Target: DUF4365 domain-containing protein, from *Streptomyces*

Target sequence: MGEEPIRHTGAPASARKEVASKAVLELIVNDAGCHLSDPRLDYNCVDTTVVSDEPHRYALPRFDVQLKASSSEHRVRRLADGDFSMQLDARSHWELRRDRMTPVKFILLLLLPTGVEVPRLIRVGDKYTLDGIMLLSDPRTWDPLEPDQKSGTVRFRLEDEFTEEYVRSEMKRIGDGGRA

Starting binder, the first baseline: MSARFPELTIDDIGKYGPTFVFPPTPKWPRSIAVFRLRDGAYFSLTHRRGKLTFERVTDPEIIEEYERRLARRRAQ

Every structure and every effect described here was computed, by predicting the complex and scoring its interface; nothing was measured.

## Mutant 1: P6I/H47G

P6, in the binder's N-terminal loop, made a backbone H-bond to the target's Y128. H47, on strand 3, packed against the target's I28. The mutations put a branched aliphatic residue at 6 and removed the side chain at 47.

The mutant ranked far worse, and the baseline stood. The model no longer placed the binder reliably, so no new contacts could be read. G47 had no side chain with which to cover I28, a likely part of the loss, though P6I may have contributed.

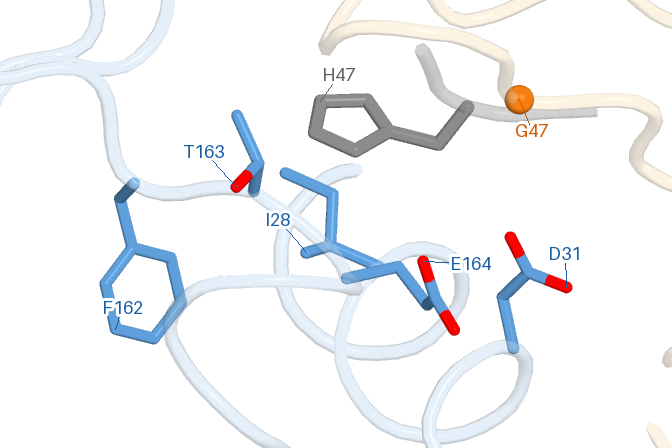
Close-up of H47G, with the old side chain in gray, the new residue in orange and the target's residues, including I28 and D31, in blue. Here and below, any dashes link polar atoms that lie close in one sampled model; the text follows the consensus of the predictions, so the two can differ.

## Mutant 2: V21T/T53V

V21, on strand 1, packed against the target's N30, and T53, on strand 4, lay against the target's K127. The two mutations swapped the residue types: a hydroxyl replaced a methyl at 21, and the reverse at 53.

By the score this was far inferior to the baseline, which was kept. No dependable arrangement of the complex emerged. Both changes were small in size, and the earlier contacts do not explain so large a drop.

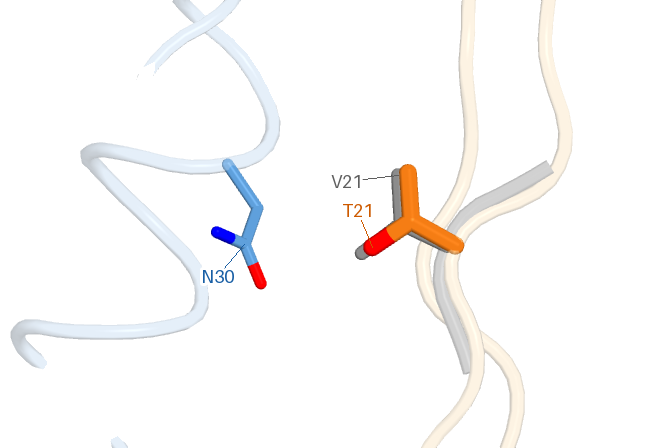
Close-up of V21T laid onto the earlier design's pose, beside the target's N30.

## Mutant 3: F43V/L52W

F43, on strand 3, packed on the target's Y128. L52, on strand 4, packed on the target's V24 and L130 and paired with L130 through backbone H-bonding. One mutation trimmed an aromatic ring to valine; the other enlarged leucine to tryptophan.

Affinity was expected to fall sharply, and the baseline did not change. The prediction gave no trustworthy contacts. Tryptophan may have been too bulky for the space leucine had filled, but the loss of the ring at 43 was not tested separately.

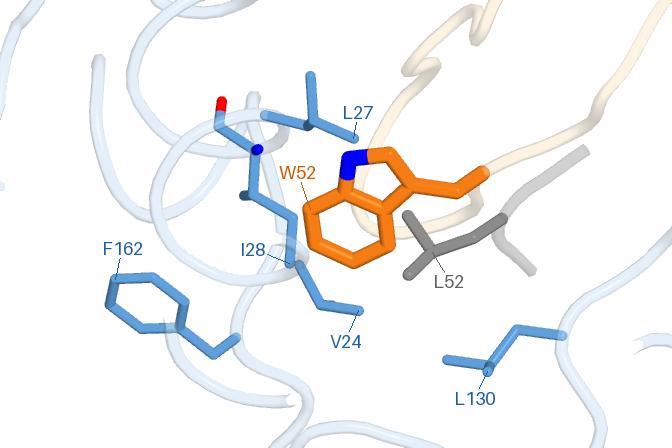
Close-up of L52W laid onto the earlier design's pose, with the target's V24, L27, I28, L130 and F162.

## Mutant 4: H47Y/F54M

In the baseline, H47 packed on the target's I28. F54, on strand 4, packed on the target's L121 and Y128 and shared a backbone H-bond with Y128. Here a larger aromatic went in at 47, and a flexible thioether replaced the ring at 54.

The modelled interaction became much stronger, and this mutant became the new baseline. Y47 reached the target's V24, L27 and I28, and its side chain H-bonded to the backbone of G132. M54 kept L121 and the backbone bond but gave up its packing on Y128. Tyrosine's added size and hydroxyl plausibly helped, although the pair was scored together.

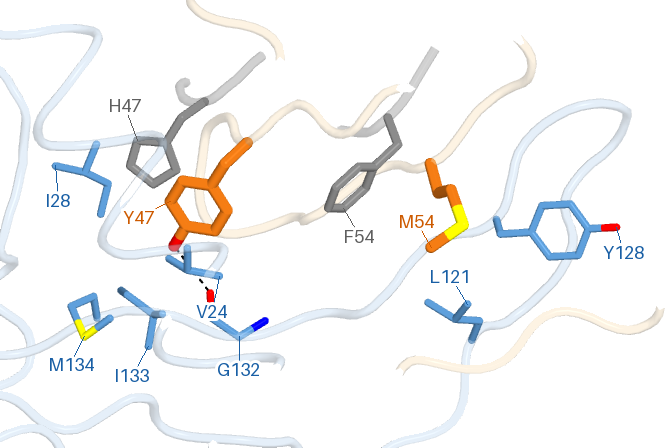
Close-up of H47Y and F54M, with the target's V24, I28, L121, Y128, G132, I133 and M134.

## Mutant 5: L8K/S31M/G50N

L8, in the N-terminal loop, packed on the target's Y128. S31, in another loop, packed on N30 and H-bonded to D31, both on the target. G50, in the turn between strands 3 and 4, paired with the target's G132 through its backbone. The mutations introduced a positive charge, a long hydrophobic chain and an amide, respectively.

This mutant ranked far below the baseline and was set aside. Its binding mode could not be modelled with confidence. Methionine cannot replace serine's side-chain H-bonding to D31, which may be one cause among three.

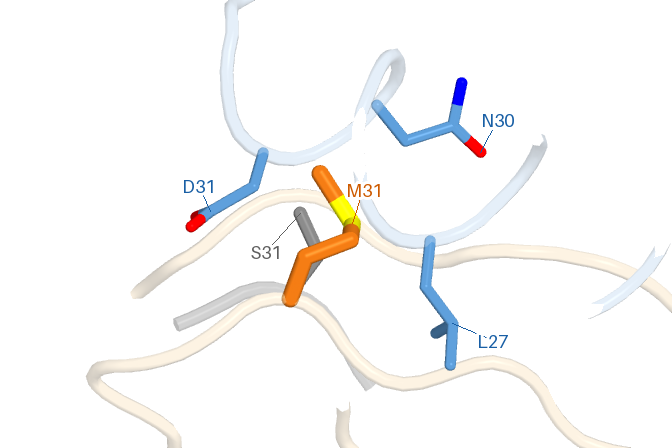
Close-up of S31M, with the target's L27, N30 and D31.

## Mutant 6: F5E/I10W/M54D

F5 lay against the target's R123. I10, also in the N-terminal loop, packed among the target's R16, V19, A20, L121 and L130. M54 packed on L121 and kept its backbone bond to Y128. Two acids and a tryptophan took their places.

A large loss of affinity was predicted, so the baseline held. The new side chains had no reliable placement. An acid at 54 would put charge against hydrophobic L121, a plausible penalty that cannot be separated from the other two changes.

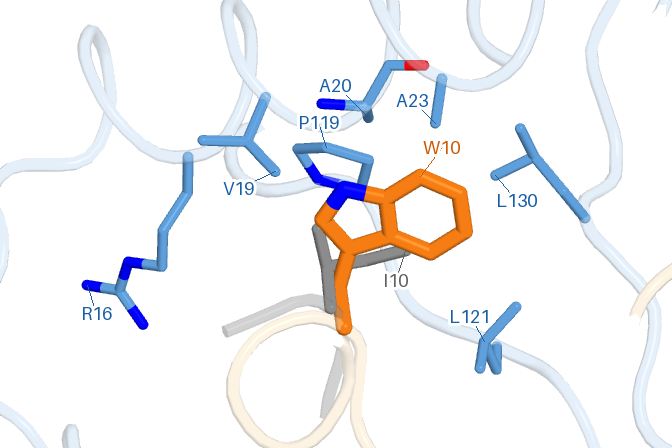
Close-up of I10W, with the target's R16, V19, A20, A23, P119, L121 and L130.

## Mutant 7: E7D/T9R/G50K

E7 had no steady contact, and T9 only grazed the target's L121; both were in the N-terminal loop. G50 still paired with the target's G132 by backbone. The acid at 7 was shortened, while positive charges were added at 9 and 50.

The mutant was superior by the score and replaced the baseline. D7 remained without a steady contact, and R9 sat near the target's R16, a like charge. K50 held the backbone pairing and also packed on I133. That extra hydrophobic cover may have helped, but its share of the gain is unknown.

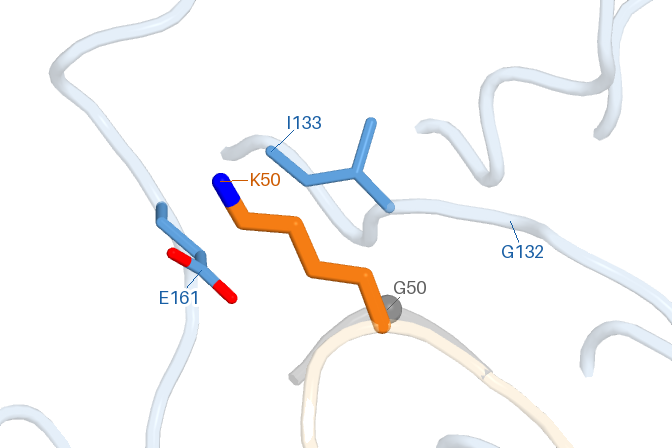
Close-up of G50K, with the target's G132, I133 and E161.

## Mutant 8: K50H/M54R

K50 paired with the target's G132 and packed on its I133. M54 packed on the target's L121 and bonded to Y128 through its backbone. The mutations placed an imidazole ring at 50 and a long, positively charged chain at 54.

The modelled interaction weakened drastically, leaving the baseline in place. No settled pose was found. Arginine's charge probably suited the hydrophobic neighborhood of L121 poorly, though K50H could also have done harm.

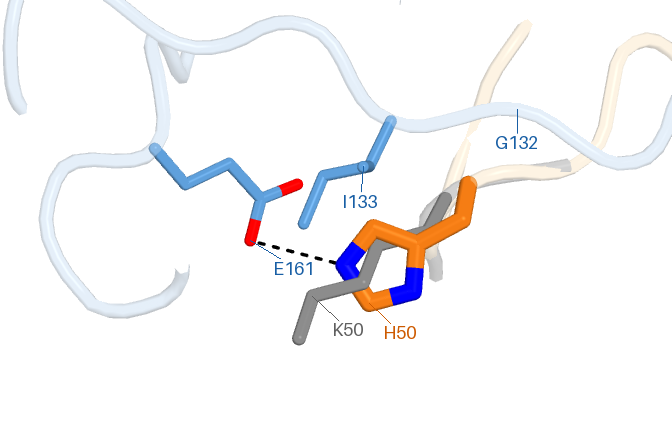
Close-up of K50H, with the target's G132, I133 and E161.

## Mutant 9: A3S/R49G/K50G

Neither A3, near the N-terminus, nor R49, in the turn, had a steady contact. K50 had its backbone pairing with G132 and its packing on I133. This mutant added a hydroxyl at 3 and removed two charged side chains from the turn.

It scored about level with the baseline, which was retained. S3 and G49 still made no steady contact, and G50 kept the pairing with G132 while losing I133. The backbone link may matter more here than the lysine side chain.

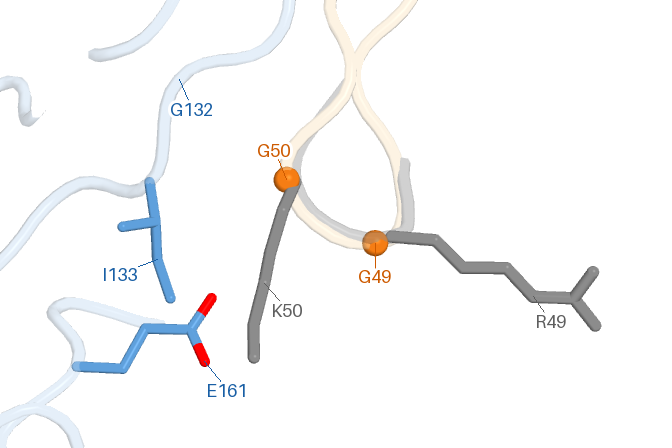
Close-up of K50G and R49G, with the target's G132, I133 and E161.

## Mutant 10: F5W/R9L/K50E

F5 made a backbone H-bond to the target's Y128, R9 sat near the like-charged R16, and K50 contacted G132 and I133. A larger aromatic, an uncharged aliphatic and an acid were substituted.

Predicted affinity was essentially unchanged, and the baseline remained. W5 lost its steady contact, while L9 packed on the target's L121 and Y128. E50 kept the G132 and I133 contacts but came close to the target's E161. Repulsion between those acids may have offset gains elsewhere.

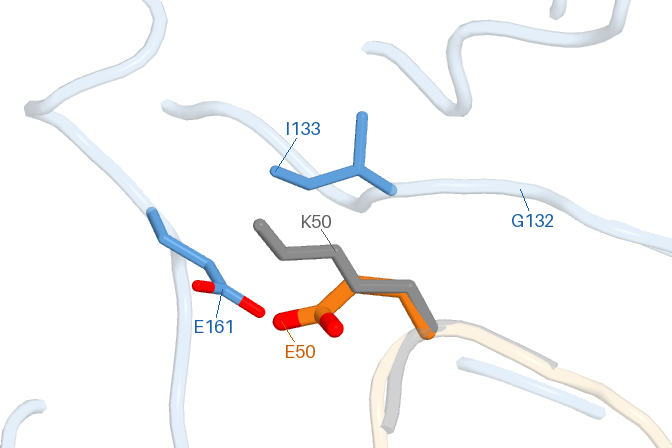
Close-up of K50E, with the target's G132, I133 and E161.

## Mutant 11: K15S/T19V/K50G

K15 and T19, both in loops, had no steady target contact. K50 paired with G132 and packed on I133. The mutations gave a small polar residue at 15, a hydrophobic one at 19 and glycine at 50.

This mutant ranked better and was carried forward as the baseline. S15 came marginally near the target's H8 and R16, and V19 near the target's V19 and A23. G50 retained only the backbone pairing. These faint new contacts do not clearly account for the gain.

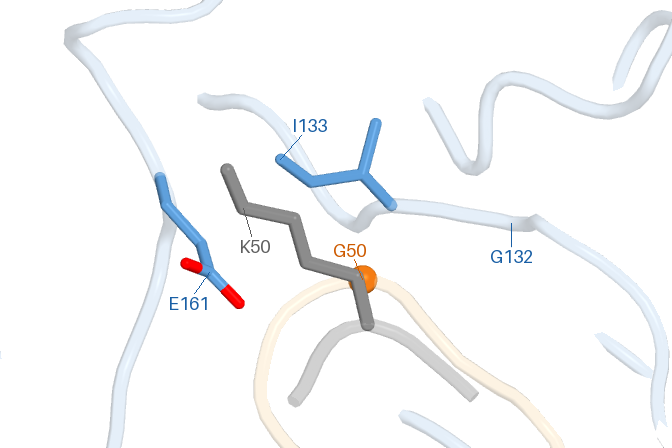
Close-up of K50G, with the target's G132, I133 and E161.

## Mutant 12: Y47A/E55S

Y47 packed on the target's V24, I28 and I133, and its side chain H-bonded to the backbone of M134 and to E161. E55, on strand 4, lay against the target's K127. Both side chains were cut short.

The mutant was far inferior by the score, and the baseline persisted. No interface could be assigned confidently. Alanine could supply neither tyrosine's broad packing nor its H-bonds, the likelier source of the loss.

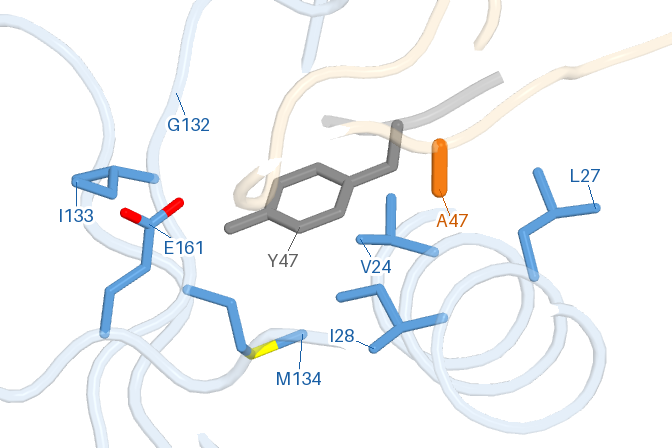
Close-up of Y47A, with the target's V24, L27, I28, G132, I133, M134 and E161.

## Mutant 13: R30K/T46I/K51R

R30, in a loop, formed salt bridges with the target's D31 and E164. T46, on strand 3, only skimmed L27. K51, on strand 4, packed on T129, bridged to D131 and paired with G132 by backbone. Two mutations preserved positive charge; the third added hydrophobic bulk.

Affinity was expected to drop heavily, so the baseline was unchanged. Yet K30 kept both salt bridges, I46 still skimmed L27, and R51 kept T129 and D131. R51 did lose the backbone link to G132, which may have contributed but hardly explains the full size of the drop.

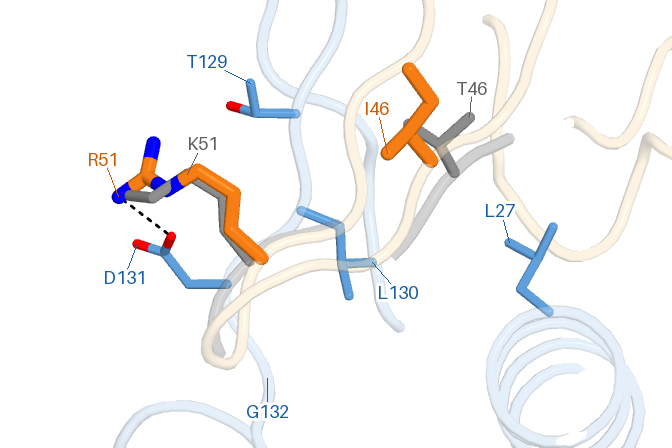
Close-up of K51R and T46I, with the target's L27, T129, L130, D131 and G132.

## Mutant 14: R30A/R38K/L52G

R30 bridged to the target's D31 and E164, while R38, in a loop, had no steady contact. L52 packed on V24 and G132 and paired with L130 by backbone. The mutations removed the side chains at 30 and 52 and exchanged one basic residue for another at 38.

The mutant ranked worse, and the baseline was kept. A30 merely brushed D31, K38 packed on the target's P5, and G52 held only the backbone pairing with L130. Lost charge pairing and lost hydrophobic packing are both reasonable causes.

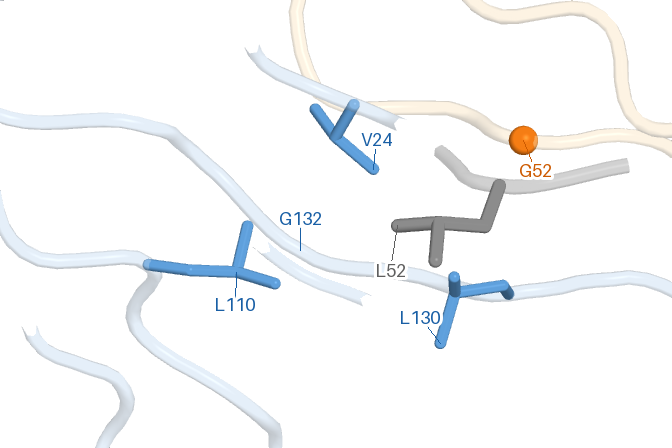
Close-up of L52G, with the target's V24, L110, L130 and G132.

## Mutant 15: R9Q/K51I/M54R

R9 packed on the target's V118 and R120, despite sharing R120's charge. K51 had its salt bridge to D131 and backbone pairing with G132, and M54 packed on L121. The mutations neutralized two basic residues and introduced a charge at 54.

Predicted affinity fell steeply, and the baseline survived. The complex had no convincing placement. Isoleucine could not form the salt bridge to D131, one probable loss among several.

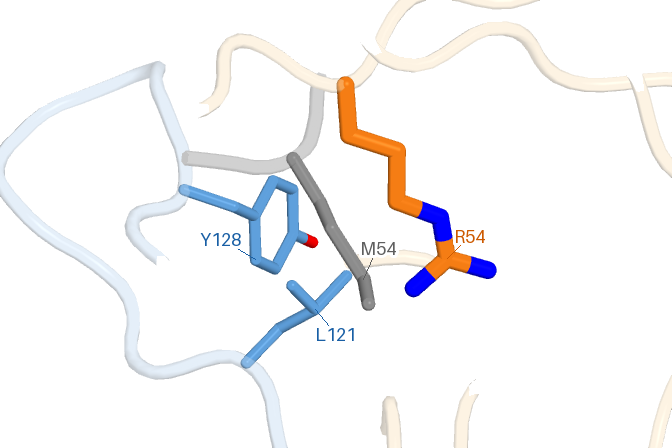
Close-up of M54R, with the target's L121 and Y128.

## Mutant 16: D7P/Y47A

In the baseline, D7 formed a salt bridge with the target's R120. Y47 packed on V24, I28 and I133 and H-bonded to M134's backbone and to E161. Proline replaced the acid, and alanine the aromatic.

The modelled interaction became far weaker, and the baseline was not replaced. No reliable contacts remained to inspect. The mutant had lost both the charge facing R120 and tyrosine's large contact surface, and the two effects cannot be divided.

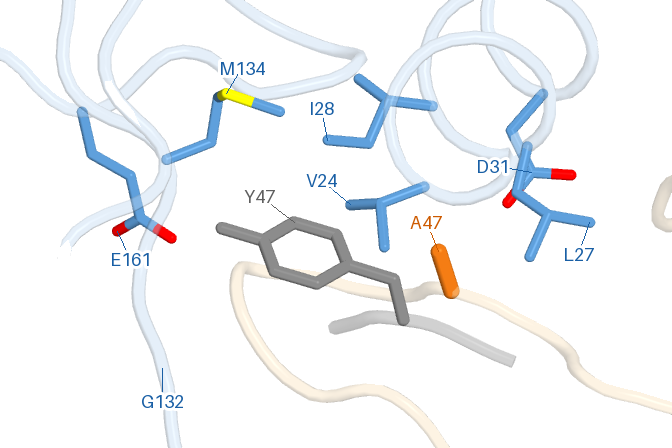
Close-up of Y47A, with the target's V24, L27, I28, D31, G132, M134 and E161.

## The final design

The best-ranked design was Mutant 11, predicted to be far better than the start. It carries E7D/T9R/K15S/T19V/H47Y/F54M, with G50 as in the original.

Final binder: MSARFPDLRIDDIGSYGPVFVFPPTPKWPRSIAVFRLRDGAYFSLTYRRGKLTMERVTDPEIIEEYERRLARRRAQ

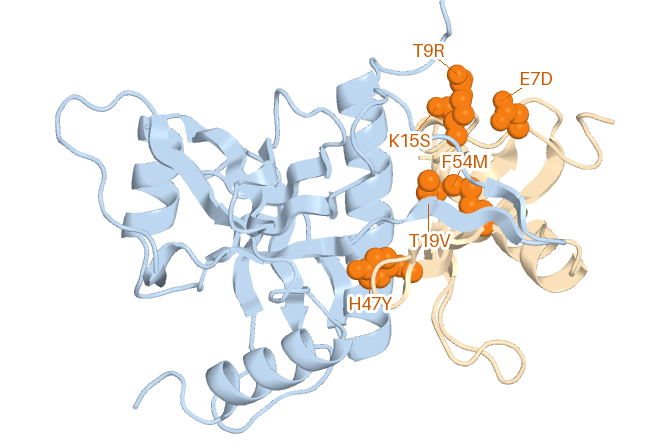
The whole final complex, with the target in pale blue, the binder in pale orange and the side chains that differ from the start as orange spheres.

## What this target wants from a binder

The predictions favor a large aromatic at binder position 47, where tyrosine covers the target's V24, I28 and I133 and adds polar contacts. Glycine and alanine there each accompanied a large loss, always alongside another mutation.

At 54, an uncharged hydrophobic suits L121; mutants with aspartate or arginine fared badly. Leucine is favored at 52, since both the tryptophan and glycine mutants ranked lower. Basic residues at 30 and 51 suit the target's acidic D31, E164 and D131, but the poor result with R30K/T46I/K51R warns that keeping charge is not enough.

Position 50 should preserve the backbone pairing with G132. Glycine, lysine and glutamate were all tolerated there, while the asparagine and histidine mutants did poorly in company with other changes. In the N-terminal loop, the final model favors hydrophobics at 8 and 10 and an acid at 7 facing R120. These last preferences are tentative, because no mutation there was tested alone.